# Side-chain replacements in a nanobody modelled against a DUF3090 family protein

The target was a DUF3090 family protein from a Chloroflexota bacterium.

Target sequence: MTLDLGTARGVDARAIGKPGERTFQLRVVGATEEAAALWLEKQQLQALSLAFSQVLAQTGGEDTPATDLAFFPDPPDADVHVGRMAVGYDPADKTVVIQAYDLTSDEDGAPDILMRITSVDVAQLSTRLKEMIAGGRPTCPLCGVPLDSSGHTCIRSNGHSEQPVPRDRMEDDDSEAQR

Starting nanobody (VHH), numbered sequentially: QVQLQESGGGLVQAGGSLRLSCAASERISSFFQMGWFRQGPGKEREFAAAIGTIIGVTYYADSVKGRFTISRDNDKNTVYLQMNSLKPDDTAVYYCAASKEVFIDRDGIVPFGDYWGQGTQVTVSS

Predicted complex (target, then binder):
Amino acid sequence: MTLDLGTARGVDARAIGKPGERTFQLRVVGATEEAAALWLEKQQLQALSLAFSQVLAQTGGEDTPATDLAFFPDPPDADVHVGRMAVGYDPADKTVVIQAYDLTSDEDGAPDILMRITSVDVAQLSTRLKEMIAGGRPTCPLCGVPLDSSGHTCIRSNGHSEQPVPRDRMEDDDSEAQR
Amino acid sequence: QVQLQESGGGLVQAGGSLRLSCAASERISSFFQMGWFRQGPGKEREFAAAIGTIIGVTYYADSVKGRFTISRDNDKNTVYLQMNSLKPDDTAVYYCAASKEVFIDRDGIVPFGDYWGQGTQVTVSS
């Protein structure tokens, strides 16, 4: 049975726990005030952040300062550990559409959660997701990779790709950036 | 209606190289992802490579890592697959695929295609 949250009235994300042991939560309050918490692995968080970045780029939007919900119920109406999700963009409504499946759910069936997130919330969530991925460290504005004290060589500075810069330059070292 | 057109397939000896092209009928930046799947004789279609059309993150099946390179040219609405060090097991029909959704499992992005080309034959002789 699908919990259809409609267009979210509020959404935020947070990391819980110590660095290296963090768990990640997307918190959503639906159009009729049902609340859902969606728990994500770091790789899922990274994938979602990339999807939001692509939506913002396609629509001429940019990251905006992150916001937090003033209130979120404990327990929420749904508490989902995400096994799989589908992320798309509806240009007519200017919303990101997310279908989420709990770890235990059959991925051939209906999603456990269906939600729409406005472009405004995508922009502020995108900031928070990048911060959570970085563990609070600043990120490279070109590729989103966390910056640390050891430095960062950005493959996108060679043009148009996120390919690592190899020490041996005889092969197609950063060939996607030159295309 | 989205159309994908592959080209560049053909016959090549083992150890050789080919470059596949996939031209899209609309701007490739309108997709979340484009990529290549392949289907060998008597086998199921399998993922080979994918690229995010704006951000440019690449993703490869283990069987082609280090030998295949996917790239894009947004100005030409085209995605390329450079295939090096080809093996007879690489013999397949190669399909270009694109998606306006991204699927995410516990390990991250799942390669998926909403739109498919007609395929181009690659034959690697021993």

All structures and changes in binding were computational predictions, not measurements.

## 1. Val102Ile

Val102Ile, in the binder's CDR3, was predicted to leave binding about the same. Both residues formed a main-chain hydrogen bond with Val87, on a target strand, but the pose shifted and isoleucine packed against Ala51 of a target helix instead of Val87. This apparently even exchange left the starting sequence as the working design.

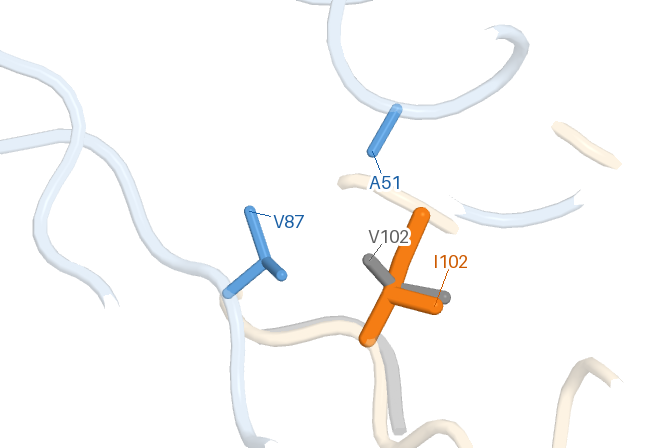
Val102Ile with target Ala51 and Val87, the old binder superposed on the new pose (old side chain gray, new orange, target residues blue). Here and below, any dashes link polar atoms that lie close in one sampled model; the text follows the consensus of the predictions, so the two can differ.

## 2. Ser30Asn

The CDR1 replacement Ser30Asn was expected neither to help nor to hurt. Serine and asparagine each only grazed target Gln58, suggesting that neither small polar side chain contributed much. Binder Phe32 gained packing against target Gln54, but the replacement was not kept.

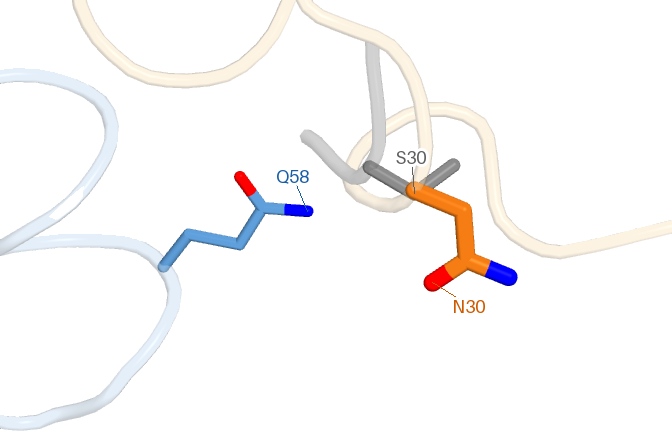
Ser30Asn beside target Gln58.

## 3. Ile109Leu

Ile109Leu, in CDR3, was predicted to impair binding. Isoleucine had rested against the target's helical Ala47, which leucine scarcely reached. Moving the side-chain branch probably loosened this hydrophobic contact, and new packing between binder Phe32 and target Gln54 did not compensate. The working design was unchanged.

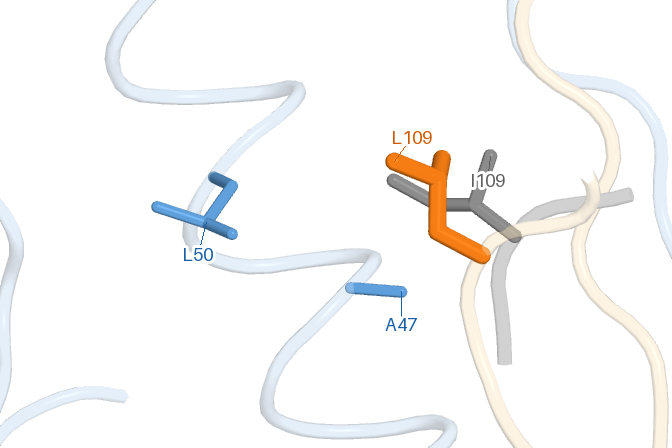
Ile109Leu with target Ala47 and Leu50.

## 4. Glu101Tyr

Glu101Tyr was predicted to be harmless but no improvement. The CDR3 glutamate had packed against target Val87; in a shifted pose, tyrosine covered both Val87 and its neighbour Gly88. The position thus seemed to accept an acidic or an aromatic side chain, and glutamate stayed.

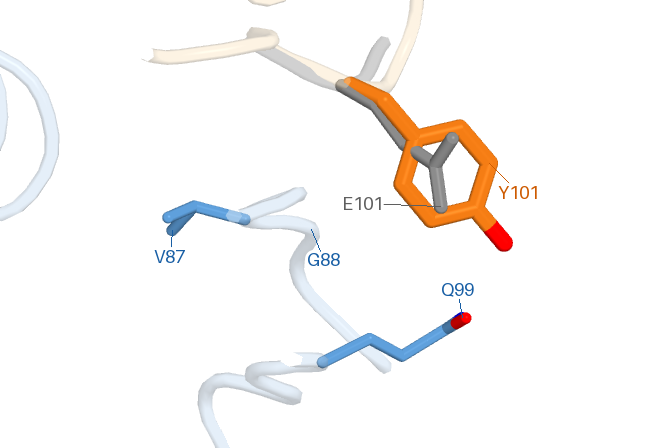
Glu101Tyr with target Val87, Gly88 and Gln99.

## 5. Phe31Lys

The predicted effect of Phe31Lys was strongly negative. Phenylalanine had only brushed target Gln54, yet the lysine variant could not be placed reliably on the target. So slight a contact did not explain the result; the aromatic ring may instead have supported the shape of CDR1. Phe31 was retained.

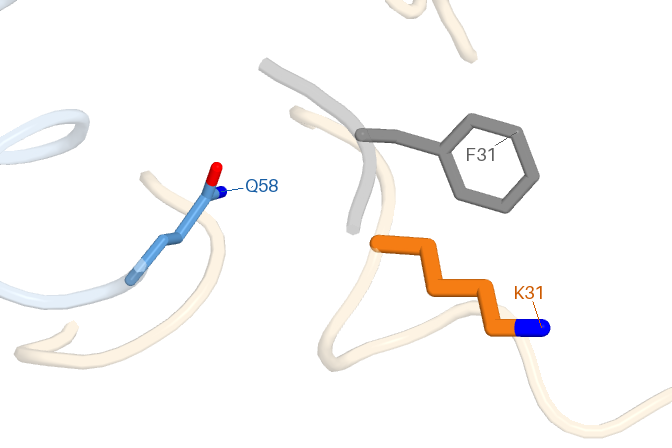
Phe31Lys near target Gln58.

## 6. Gly52Lys + Asp105Phe

Together, Gly52Lys + Asp105Phe were expected to reduce affinity sharply. In CDR2, lysine made only marginal contact with target Gln54, as glycine had. In CDR3, phenylalanine preserved the backbone hydrogen bond to target Gln44 and added packing against target Arg84. The pose moved, and binder Ile109 lost its packing with target Ala47 while binder Phe32 gained packing with target Gln54. Neither replacement could be blamed individually, and both were discarded.

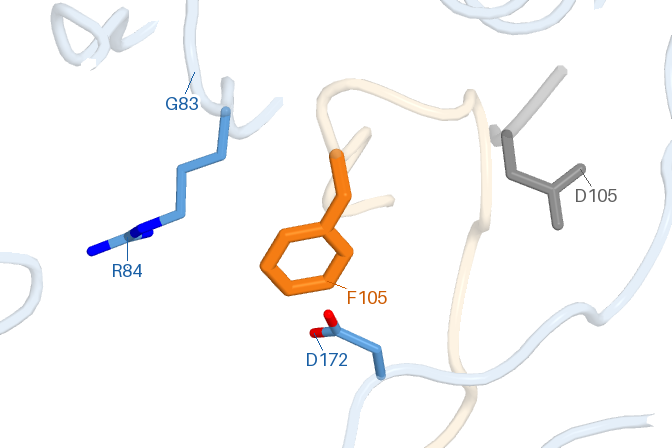
Asp105Phe with target Gly83, Arg84 and Asp172, the old binder superposed on the new pose.

## 7. Gly52Leu + Ile54Arg

The CDR2 pair Gly52Leu + Ile54Arg was predicted to improve binding. Leu52 lay in light contact with target Leu50 and Gln54. Arg54 kept the packing that isoleucine had made with target Gln54 and Gln58, extended it to Ala57, and hydrogen-bonded to the backbone of that alanine. Arginine can suit such a helix surface because its aliphatic stem packs while its tip donates hydrogen bonds.

Target Gln54 also gained hydrogen bonds with binder Thr53 and the backbones of binder Arg54 and Ile55, plus packing with binder Phe32. This richer network plausibly explained the gain, although the credit could not be divided between the replacements. Both entered the working design.

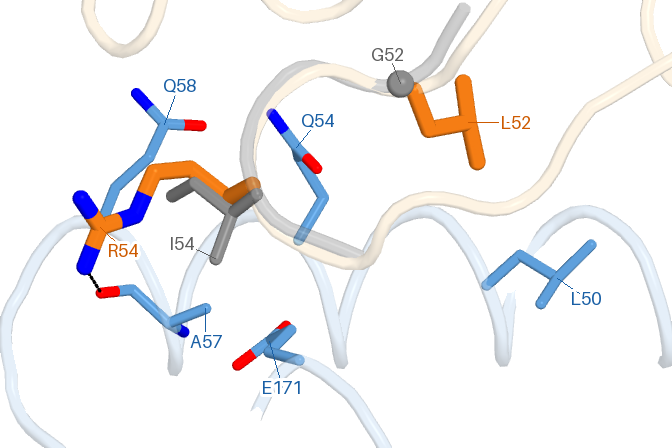
Gly52Leu + Ile54Arg with target Leu50, Gln54, Ala57, Gln58 and Glu171.

## 8. Phe32Leu

Phe32Leu, in CDR1, was expected to enhance affinity greatly. Phenylalanine had contacted target Ala51, Gln54, Val55 and Gly88, with a backbone hydrogen bond to Gln54; leucine retained only the packing against Gln54. As the pose adjusted, binder Leu52 settled against target Leu50, binder Glu101 against target Val87, and binder Val102 moved its packing from target Val87 to Ala51.

Since position 32 itself lost contacts, the benefit was probably indirect: a smaller hydrophobic side chain may have let the other loops seat better. Leu32 was carried forward.

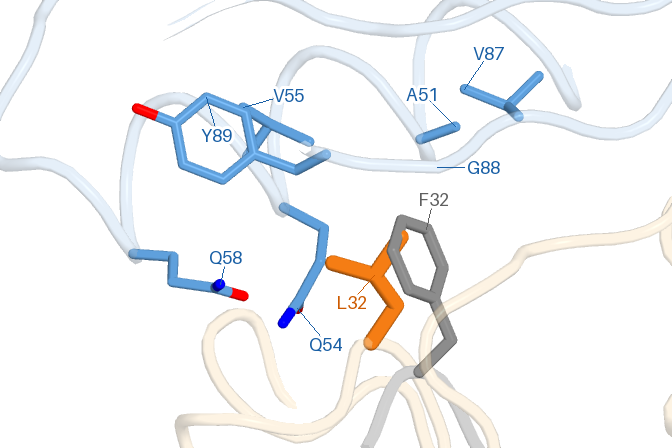
Phe32Leu among target Ala51, Gln54, Val55, Gln58, Val87, Gly88 and Tyr89.

## 9. Thr53Ile

Thr53Ile was predicted to be very harmful. The CDR2 threonine had hydrogen-bonded to target Gln54 through both backbone and side chain, whereas isoleucine hardly met it in the altered pose. Both residues are β-branched, so the missing hydroxyl and added bulk were the likely causes. A new backbone hydrogen bond from binder Leu32 to the same glutamine did not make up the loss, and Thr53 stayed.

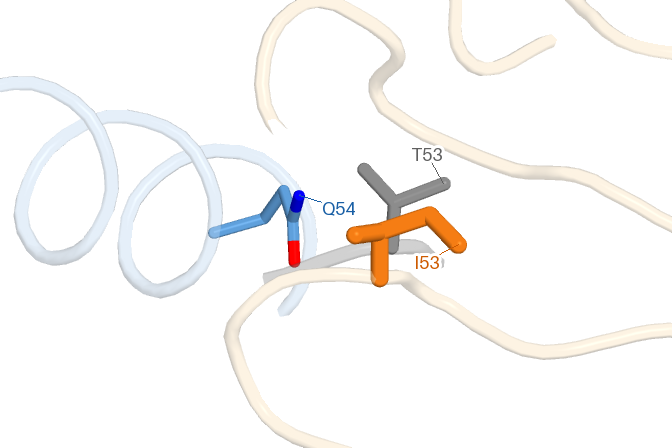
Thr53Ile beside target Gln54.

## 10. Val102Trp

Val102Trp was expected to hurt binding severely. Tryptophan kept the main-chain bond to target Val87 and spread its packing from target Ala51 to Leu50 and Gln54 as well. The binder shifted, and the backbones of its Phe31 and Leu32 gained hydrogen bonds to target Gln54, but packing was lost between binder Ile55 and target Gln54 and between binder Glu101 and target Val87. Given that isoleucine had been tolerated earlier, the indole was probably too large for the space between helix and strand. Valine was retained.

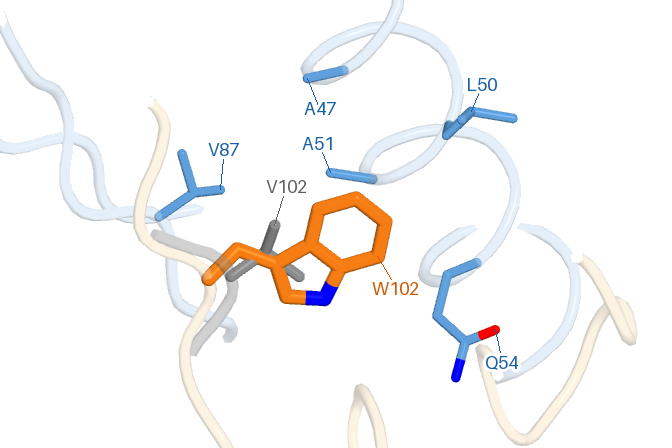
Val102Trp with target Ala47, Leu50, Ala51, Gln54 and Val87.

## 11. Arg54Gln + Thr58Tyr

The predicted effect of Arg54Gln + Thr58Tyr, both in CDR2, was neutral. Despite a change in pose, the new glutamine preserved arginine's packing against target Gln54, Ala57 and Gln58 and its backbone bond to target Gln54, losing the bond to the Ala57 backbone. Binder Thr58 had skimmed target Asp172, and tyrosine found no consistent partner. Unless the replacements offset each other, a positive charge at binder position 54 seemed dispensable. Neither was adopted.

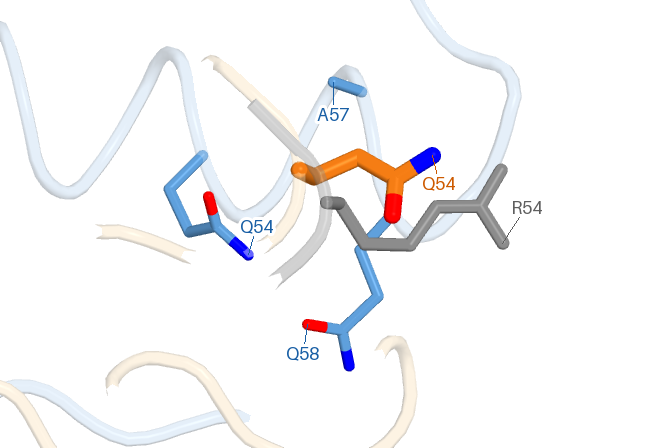
Binder Arg54Gln with target Gln54, Ala57 and Gln58.

## 12. Lys100Arg

Little change in affinity was expected from Lys100Arg. Although the pose moved, both basic side chains at this CDR3 position stayed at the fringe of target Val87, Gly88 and Tyr89. The guanidinium group apparently found nothing further to engage, and the working design kept lysine.

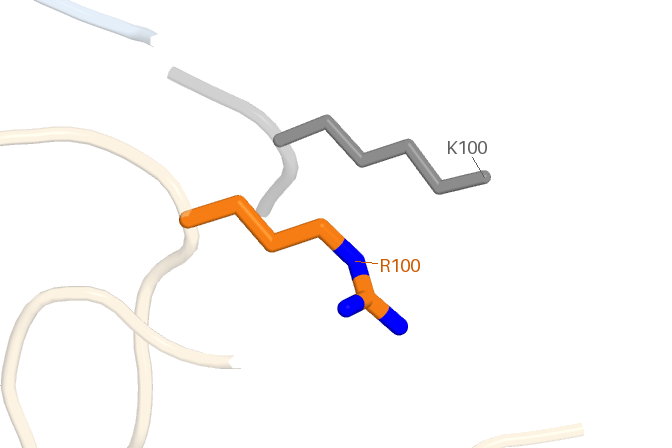
Lys100Arg, with no target residue near enough to be drawn.

## 13. Ile109Leu

Made again in the current working design, Ile109Leu was predicted to be helpful. Isoleucine now packed against target Ala47 and Leu50. Leucine gave up Leu50 but, unlike in design 3, sat properly against Ala47. The contacts alone did not explain why this was preferred. The intervening replacements at binder positions 32, 52 and 54 had presumably changed how this residue met the helix, and with it which isomer fitted. Leu109 was carried forward.

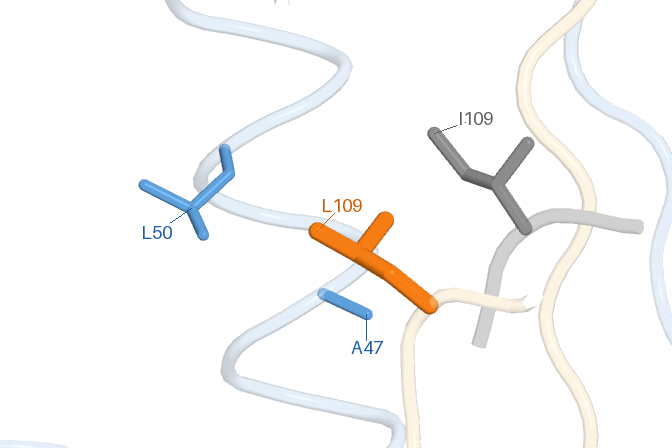
Ile109Leu beside target Ala47 and Leu50.

## 14. Ile104Glu

Ile104Glu was predicted to impair binding drastically. The CDR3 isoleucine had nestled among target Gln44, Ala47, Leu48 and Met85 while pairing its backbone with that of Met85. With glutamate, no dependable binding geometry emerged. Burying a carboxylate in this largely nonpolar site would be costly, which probably accounted for the result. The replacement was rejected.

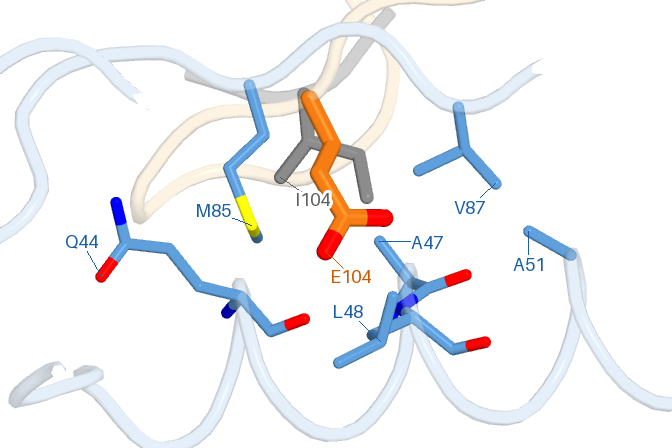
Ile104Glu, superposed on the earlier pose, with target Gln44, Ala47, Leu48, Ala51, Met85 and Val87.

## 15. Val57Pro

For Val57Pro, the predicted effect was large and negative. Valine had packed against target Leu50, which proline met only lightly, and binder Thr53 lost its backbone hydrogen bond to target Gln54. Proline restricts the main chain and lacks an amide hydrogen, so it may have distorted CDR2 as well as weakening a hydrophobic contact. Val57 remained.

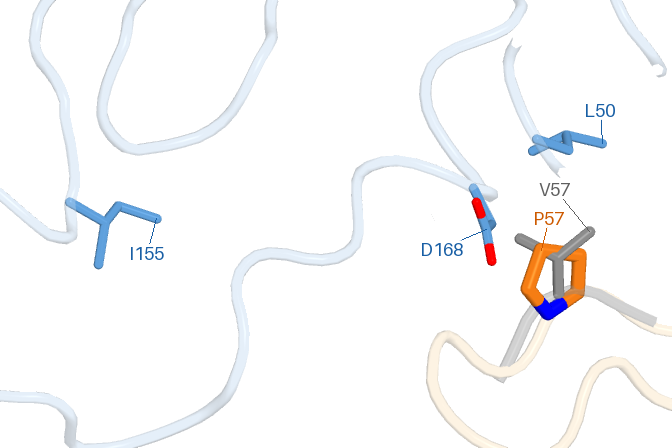
Val57Pro with target Leu50, Ile155 and Asp168.

## Final design and target preferences

Design 13 was the best overall, carrying Phe32Leu + Gly52Leu + Ile54Arg + Ile109Leu. It was predicted to bind far better than the starting nanobody, through a confidently modelled interface.

Final sequence: QVQLQESGGGLVQAGGSLRLSCAASERISSFLQMGWFRQGPGKEREFAAAILTRIGVTYYADSVKGRFTISRDNDKNTVYLQMNSLKPDDTAVYYCAASKEVFIDRDGLVPFGDYWGQGTQVTVSS

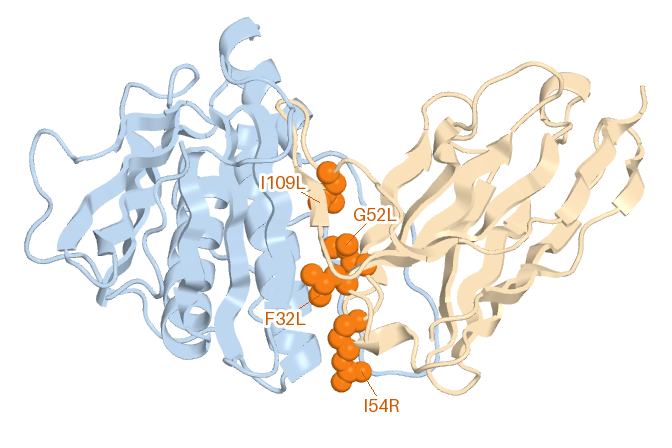
The final complex, with the target pale blue, the binder pale orange and side chains that differ from the start as orange spheres.

The predictions favored a binder that paired CDR3 with the target strand while covering the adjacent helix. Binder Val102, Ile104 and Arg106 made main-chain hydrogen bonds to target Val87, Met85 and Gly83, respectively. Position 104 appeared to need a hydrophobic side chain and position 102 a compact aliphatic one. Binder Phe103 lay against target Ala86 and binder Arg106 formed a salt bridge with target Glu41, although neither was varied.

On the helix, the predictions favored hydrogen bonds to target Gln54, from the binder's Thr53 hydroxyl and CDR2 backbone, surrounded by aliphatic packing. Binder Leu52, Ile55 and Val57 covered target Leu50, and a long polar residue, arginine or glutamine, suited binder position 54. Leucine was much preferred to phenylalanine at position 32, but was preferred to isoleucine at 109 only in the later background. Binder positions 30, 100 and 101 tolerated the replacements tried without benefit.

The predictions argued against lysine at binder position 31, acidic charge at 104, loss of the hydroxyl at 53, proline at 57, a bulky ring at 102, and Lys52 combined with Phe105. Overall, they seemed to favor side chains that let the loops fit together over those that merely touched more of the target.